The surface covered by this nanobody on its target, an ArsR family transcriptional regulator, spans two helices and the adjoining strands. Every structure and every effect on binding described here is calculated, and none is measured.

Target sequence: MESDRTLSALGNDYNPDILRAADEPHSAQEFSEMLDIPIATCYRRIEELTSAGLLELHDRVLSDEHRRTNVYRREVDEILIRFDGQECNIQITERPEVKNKLDDVWRQIARD

Starting nanobody: QVQLVEYGGGSVQAGGYLRLSCVASGSIFGIILTGWYRQAPGKERELVASIAISGRTSYADSVKGRFTISRDNAKNTVYLQMNSLKPEDTAVYYCAALVISPDGDPYWGQGTQVTVSS

The two are predicted to dock like this:
Amino acid sequence: MESDRTLSALGNDYNPDILRAADEPHSAQEFSEMLDIPIATCYRRIEELTSAGLLELHDRVLSDEHRRTNVYRREVDEILIRFDGQECNIQITERPEVKNKLDDVWRQIARD
Amino acid sequence: QVQLVEYGGGSVQAGGYLRLSCVASGSIFGIILTGWYRQAPGKERELVASIAISGRTSYADSVKGRFTISRDNAKNTVYLQMNSLKPEDTAVYYCAALVISPDGDPYWGQGTQVTVSS
């Protein structure tokens, strides 16, 4: 099931492009503008990619005092797909910089 | 819009246990992070535990090994199992959630009181 989710996410339109662009953190609106993808589609793709563990909430930024915006970053460096007969195994190597980021986001929320 | 309601608070003696529930309803599409916070009188609100949409969990040092966060997607419910309770755990416990769409401030429950007596 987890392997199926990762393969499905990689095979969906726009998701490879979002993962490449997510080398640096971006908001859903930024992905939409950069990649010329409808904003509603970006939200759905971000949900798919975060559910699969390929993308992660990286930060919440205050680029405008009337707005707090979630920014997302690719969580993975490598995805290794091995076929052995009819079985498929997926190994994911995470980027080192992503650990503890969820704690930082939640600590920011606690202060307000 | 998302509505969060906490259940399971109450009074217990030190060494006891409680399980809190956070039930989400409304437009719950796209919840990416759910967490439990607590606030004791005269103190700042602090993170207790969180669970991401991926299933990854995180805990405050003060509760590691005693508290467990979990999720039941079928019931749109996040739980906090609190074991080995101490008087220091006395607080109002709040559930909070971040959603993908719309971006913005987190949604909060109204809180549930947990009181641990010696």

Residues are numbered sequentially along each chain, not by an antibody scheme. One target helix presents Tyr43, Ile46, Glu47 and Thr50 to the CDR loops, the strands contribute Leu57, Arg60, Asn70 and Tyr72, and a second helix sets Trp106 and Ile109 against the nanobody framework and nearby CDR residues. All substitutions are in the binder, and each candidate is compared with the template, the best design so far.

The first candidate changes serine 101 to glycine and aspartate 105 to threonine, both in CDR3. Ser101 packs on target Tyr43, while Asp105 grazes target Arg60. Predicted affinity decreases sharply. Gly101 hardly reaches Tyr43, Thr105 has no steady partner, and binder Val99 loses its backbone hydrogen bond to target Asn70. The loop may have shifted, but neither substitution can be singled out.

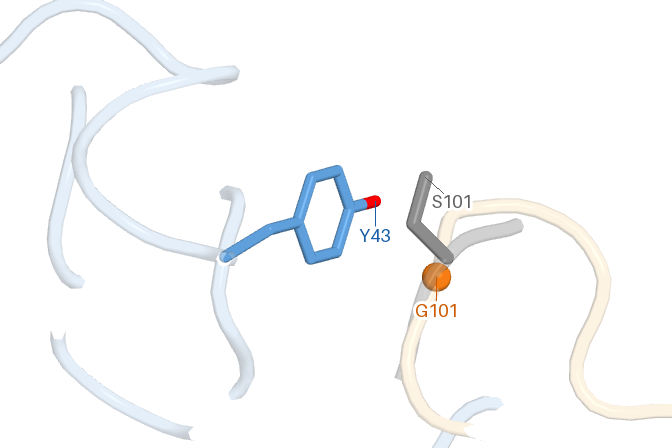
Serine 101 to glycine beside target Tyr43, with the old side chain in gray, the new one in orange and target residues in blue. The close-ups each come from a single predicted structure, whose polar contacts are dashed; the text goes by what most predictions agree on, which may be fewer bonds.

The next candidate changes phenylalanine 29 to tyrosine in CDR1 and serine 54 to alanine in CDR2. Phe29 rests on target Glu47, and Ser54 skims target Thr50, Ser51 and Gly53. The pair is predicted to improve binding and enters the template. Tyr29 now packs on target Tyr43 and Arg44, whereas Ala54 remains peripheral. An aromatic ring suits those neighbors, which may explain the gain, although the substitutions are not tested separately.

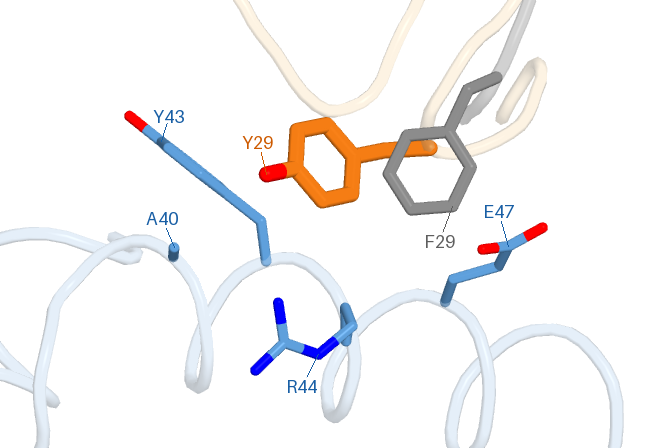
Phenylalanine 29 to tyrosine, with target Ala40, Tyr43, Arg44 and Glu47.

Isoleucine 32 to leucine in CDR1 is then combined with glycine 104 to serine in CDR3. Ile32 packs on target Thr50, Leu57 and Tyr72, and the Gly104 backbone hydrogen-bonds to target Arg60. The calculation favors this candidate, which becomes the template. Leu32 keeps the same partners. Ser104 retains the backbone bond, adds hydrogen bonds to target Arg60, Asn70 and the Arg68 backbone, and packs on Arg68 and Thr69. A small polar residue plausibly ties the loop to these strands, though Leu32 may also contribute.

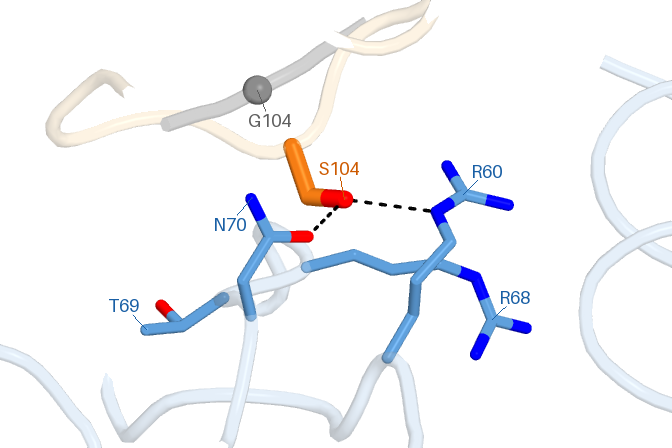
Glycine 104 to serine, with target Arg60, Arg68, Thr69 and Asn70.

Another candidate changes serine 50 to tyrosine in CDR2 and serine 104 to arginine. Ser50 hydrogen-bonds to and packs on target Trp106, while Ser104 makes the strand contacts just described. This design is predicted to bind much more weakly. Tyr50 reaches target Leu102, Asp103 and Trp106, but Arg104 keeps only the backbone bond to Arg60, and binder Tyr29 loses its packing. Added bulk may displace the nanobody, and a positive charge is probably ill suited to the arginine-rich strands.

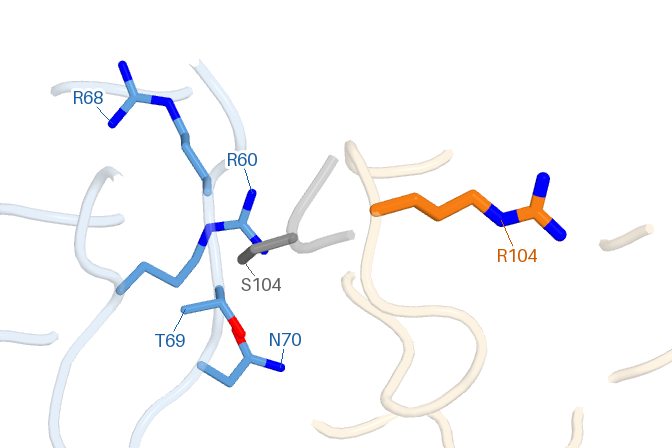
Serine 104 to arginine, with target Arg60, Arg68, Thr69 and Asn70.

Serine 58 to glycine in CDR2 is next paired with serine 101 to glycine. In the current template, Ser58 has no lasting target contact and Ser101 only brushes target Tyr43. Predicted affinity increases, and both glycines are carried forward. Neither gains a contact. Binder Ser104 forms a hydrogen bond to the target Arg68 backbone, but several other polar contacts disappear, so the contacts do not explain the improvement. Gly101 also appeared in the first candidate, so its effect evidently has to be judged in context.

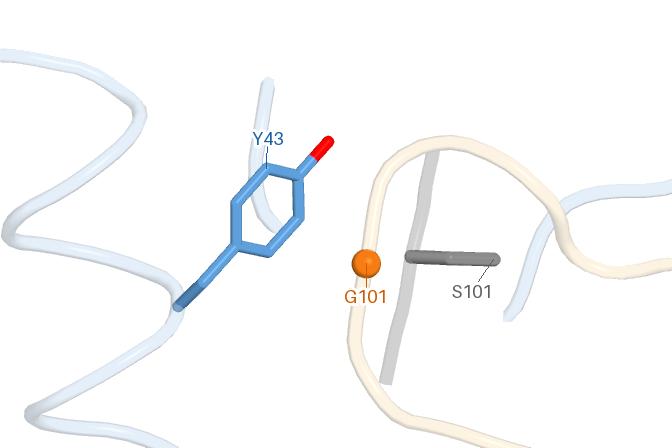
Serine 101 to glycine, shown against target Tyr43.

Within CDR3, isoleucine 100 to leucine accompanies glycine 101 to alanine. Ile100 packs on target Tyr43, Ile46 and Glu47, and Gly101 lies at the edge of Tyr43. The calculation strongly disfavors the pair. Leu100 adds target Tyr72 and Ala101 packs on Tyr43, yet binder Pro102 loses Tyr43 and binder Leu32 loses target Leu57. The new contacts may come at the expense of the neighbors' fit.

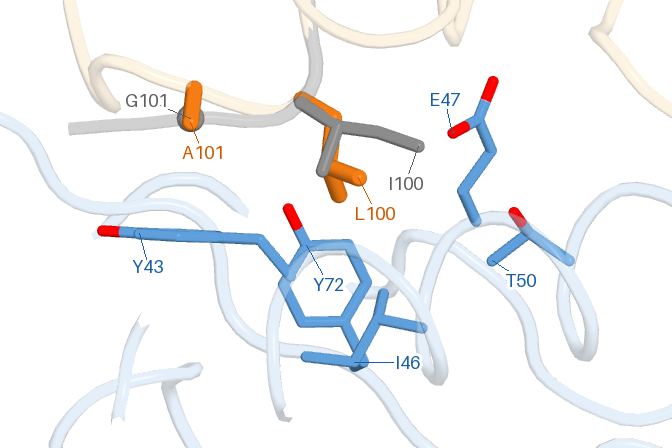
Isoleucine 100 to leucine and glycine 101 to alanine, with target Tyr43, Ile46, Glu47, Thr50 and Tyr72.

A further CDR3 candidate changes leucine 98 to phenylalanine and proline 102 to serine. Leu98 lies against target Arg60 and Ile109, and Pro102 against target Tyr43. These substitutions are predicted to impair binding severely. No reliable bound arrangement emerges, so new contacts cannot be assigned. The larger ring could crowd its site, or losing proline could loosen the loop.

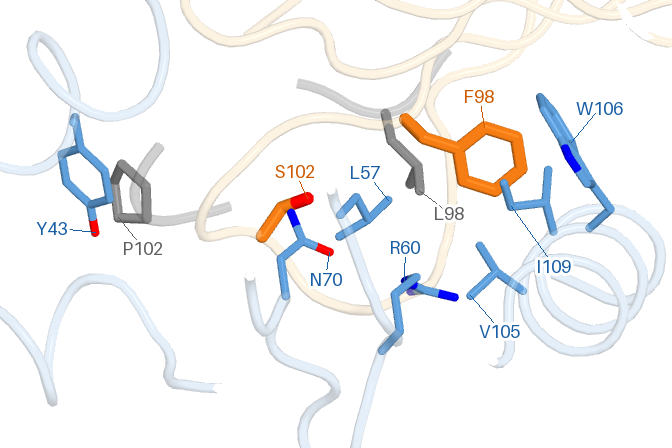
Leucine 98 to phenylalanine and proline 102 to serine, laid onto the earlier design's pose, with target Tyr43, Leu57, Arg60, Asn70 and Ile109 among the residues drawn.

Isoleucine 100 to valine and proline 102 to valine alter two residues that both pack on target Tyr43, with Ile100 also touching Ile46 and Glu47. Predicted affinity falls steeply. Val102 packs on Tyr43 and gains a backbone hydrogen bond to it, but the shorter Val100 no longer reaches Ile46. Binder Leu32, Pro106 and Trp108 each lose a contact too, suggesting that the disturbance spreads beyond the loop tip.

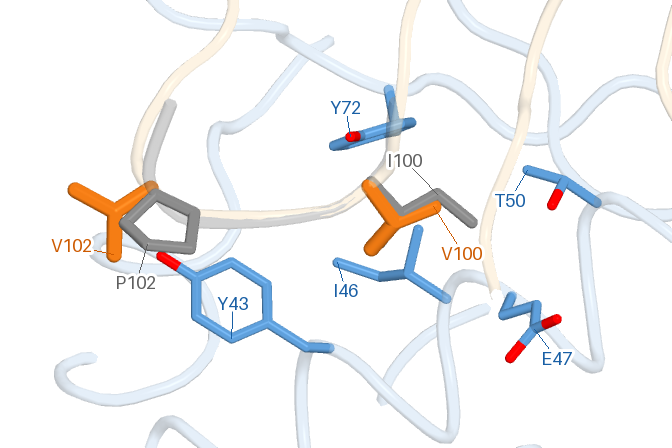
Isoleucine 100 to valine and proline 102 to valine, with target Tyr43, Ile46, Glu47, Thr50 and Tyr72.

Tyrosine 29 to phenylalanine is then joined by leucine 98 to lysine. Tyr29 packs on target Tyr43 and Arg44, and Leu98 on target Arg60 and Ile109. The candidate is heavily disfavored by the calculation, which cannot place it on the target with confidence. Lysine would put a positive charge between an arginine and a hydrophobic side chain, making it the likelier cause.

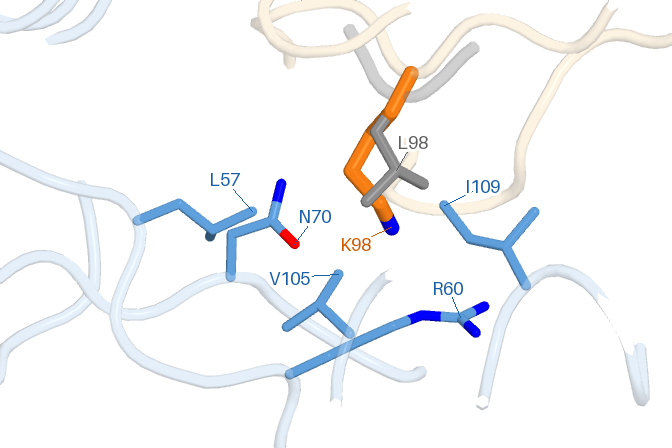
Leucine 98 to lysine, with target Leu57, Arg60, Asn70, Val105 and Ile109.

The following candidate changes leucine 98 to isoleucine and glycine 101 to valine, replacing the binder's packing partner for target Arg60 and Ile109 and a residue that scarcely meets Tyr43. It is predicted to bind far more weakly. Ile98 keeps both partners and Val101 packs on Tyr43, but binder Leu32, Pro106 and Trp108 lose contacts with target Leu57, Asp112 and Ala110, respectively. Branching close to the backbone at either position may distort CDR3.

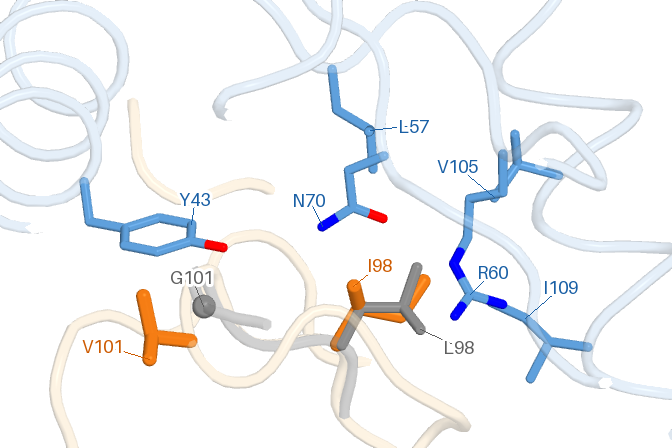
Leucine 98 to isoleucine and glycine 101 to valine, with target Tyr43, Leu57, Arg60, Asn70, Val105 and Ile109.

Tyrosine 29 to tryptophan comes with alanine 96 to glycine at the base of CDR3. Tyr29 sits on target Tyr43 and Arg44, and Ala96 lightly touches target Ile109. A large decrease in affinity is predicted. Trp29 keeps the same partners, Gly96 grazes target Trp106, and binder Pro106 loses target Asp112. Other contacts are gained, so the interface offers no clear explanation.

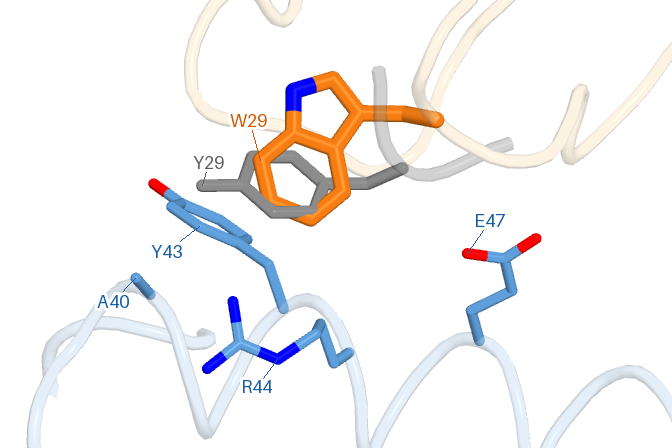
Tyrosine 29 to tryptophan, with target Ala40, Tyr43, Arg44 and Glu47.

Leucine 33 to lysine in CDR1 is combined with isoleucine 100 to arginine. Leu33 packs on target Leu57 and Trp106, and Ile100 on target Tyr43, Ile46 and Glu47. The pair is predicted to impair binding greatly, and no dependable complex is obtained. Both substitutions put charges into largely hydrophobic sites, where shedding water is probably costly.

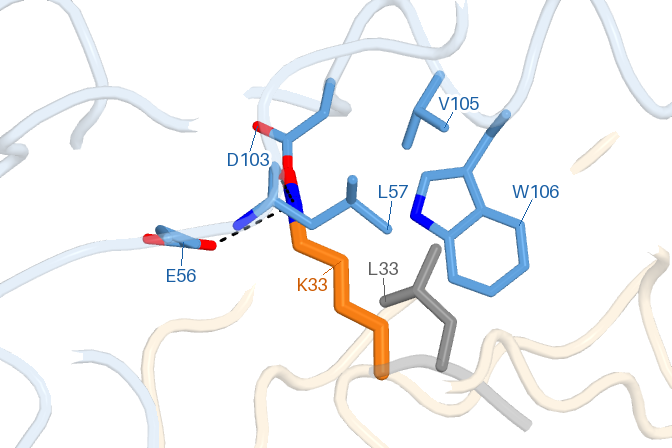
Leucine 33 to lysine, with target Glu56, Leu57, Asp103, Val105 and Trp106.

Another candidate changes glycine 101 to isoleucine and serine 104 to alanine. Gly101 is in marginal contact with target Tyr43, while Ser104 hydrogen-bonds to target Arg60 and the Arg68 backbone. The calculation disfavors it by a wide margin. Ile101 packs on Tyr43, but Ala104 keeps only the Arg60 bond, and binder Tyr29, Pro106 and Trp108 each lose a contact. Bulk at 101, the missing hydroxyl at 104, or both could be responsible.

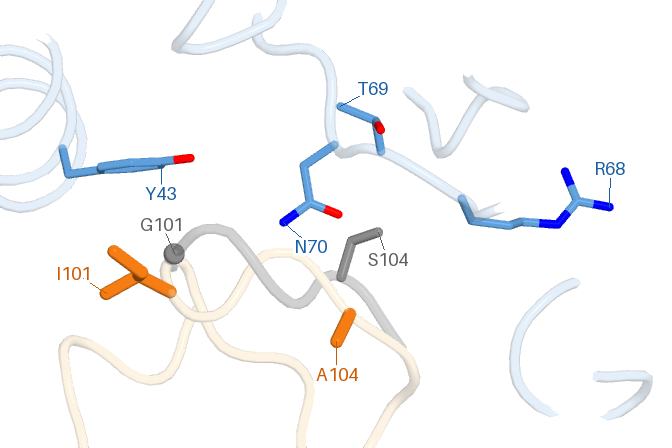
Glycine 101 to isoleucine and serine 104 to alanine, with target Tyr43, Arg68, Thr69 and Asn70.

Glycine 35 to glutamate in CDR1 is paired with glycine 101 to alanine. The glycines only graze target Trp106 and Tyr43, respectively. Predicted affinity decreases. Glu35 packs on target Ile109 and Ala101 on Tyr43, but binder Tyr37 loses its hydrogen bond to the Trp106 backbone. Binder Pro102 again loses Tyr43, as in the other Ala101 candidate, which suggests that even a methyl group at 101 shifts the loop.

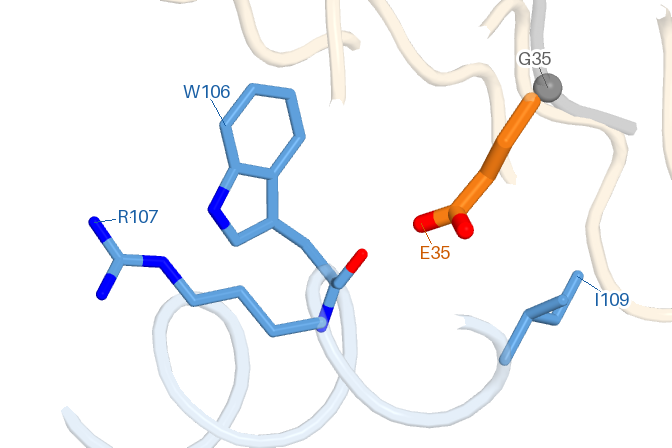
Glycine 35 to glutamate, with target Trp106, Arg107 and Ile109.

Leucine 32 to methionine then accompanies isoleucine 53 to tyrosine in CDR2. Leu32 bridges target Thr50, Leu57 and Tyr72, and Ile53 rests on target Thr50 and Ser51. Much weaker binding is predicted. Tyr53 keeps both partners, but Met32 retains only Tyr72. An unbranched chain may fill this site less well, or the large ring at 53 may push CDR1 away.

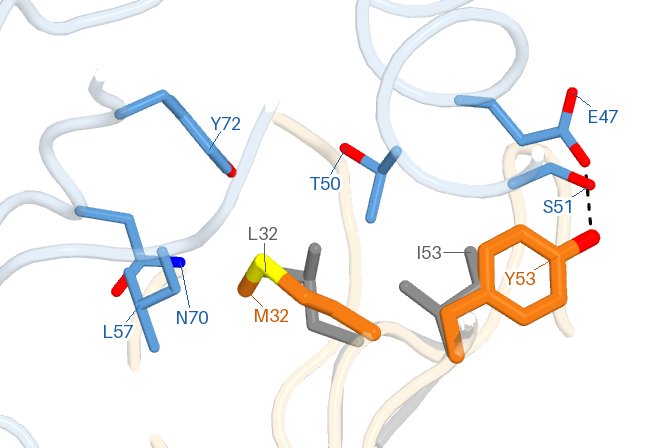
Leucine 32 to methionine and isoleucine 53 to tyrosine, with target Glu47, Thr50, Ser51, Leu57, Asn70 and Tyr72.

Tyrosine 29 to phenylalanine is also tested with aspartate 105 to glutamate. Tyr29 packs on target Tyr43 and Arg44, and Asp105 skims target Arg60. Predicted affinity is essentially unchanged, and the template is kept. Phe29 holds both partners, while Glu105 has no steady contact. The hydroxyl at 29 thus seems dispensable here, which supports Lys98 as the cause of the earlier predicted loss.

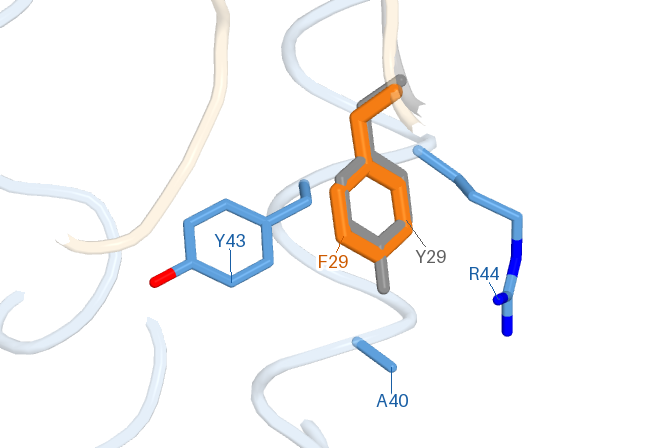
Tyrosine 29 to phenylalanine, with target Ala40, Tyr43 and Arg44.

The best design overall is the fifth candidate, carrying Tyr29, Leu32, Ala54, Gly58, Gly101 and Ser104. It is predicted to bind much more tightly than the starting nanobody, and its interface is modelled with confidence.

Final sequence: QVQLVEYGGGSVQAGGYLRLSCVASGSIYGILLTGWYRQAPGKERELVASIAIAGRTGYADSVKGRFTISRDNAKNTVYLQMNSLKPEDTAVYYCAALVIGPDSDPYWGQGTQVTVSS

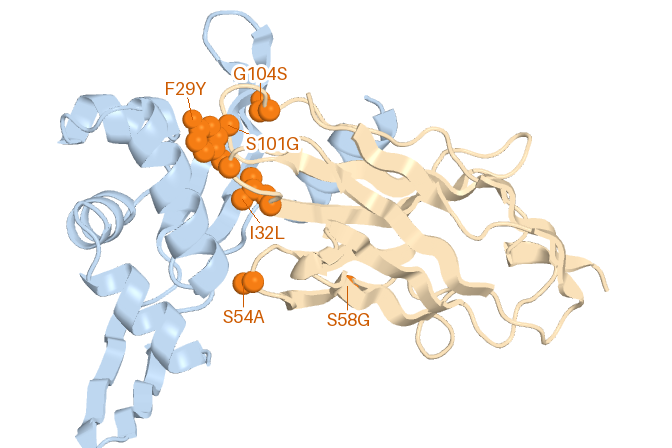
The final complex, with the target in pale blue, the binder in pale orange and side chains that differ from the start as orange spheres.

Because substitutions come in pairs, preferences at single positions remain inferences. Against target Tyr43 and its helix, the predictions favor tyrosine or phenylalanine at binder position 29, isoleucine at 100 and proline at 102, with glycine at 101. They favor aliphatic side chains at the center: binder Leu32 on target Thr50, Leu57 and Tyr72, Ile53 on Thr50 and Ser51, Leu33 on Leu57 and Trp106, and Leu98 on Arg60 and Ile109. At binder position 104, they favor a small hydrogen-bonding serine beside target Arg60 and Arg68. Binder Tyr37, Leu47, Pro106 and Trp108, never substituted, cover the helix bearing target Trp106 and Ile109.

The predictions disfavor designs with positive charges at binder positions 33, 98, 100 or 104, with bulkier residues at 35, 50, 53 or 101, or with even conservative replacements at 98 and 100. They favor keeping the whole interface seated over adding a local contact that costs packing elsewhere.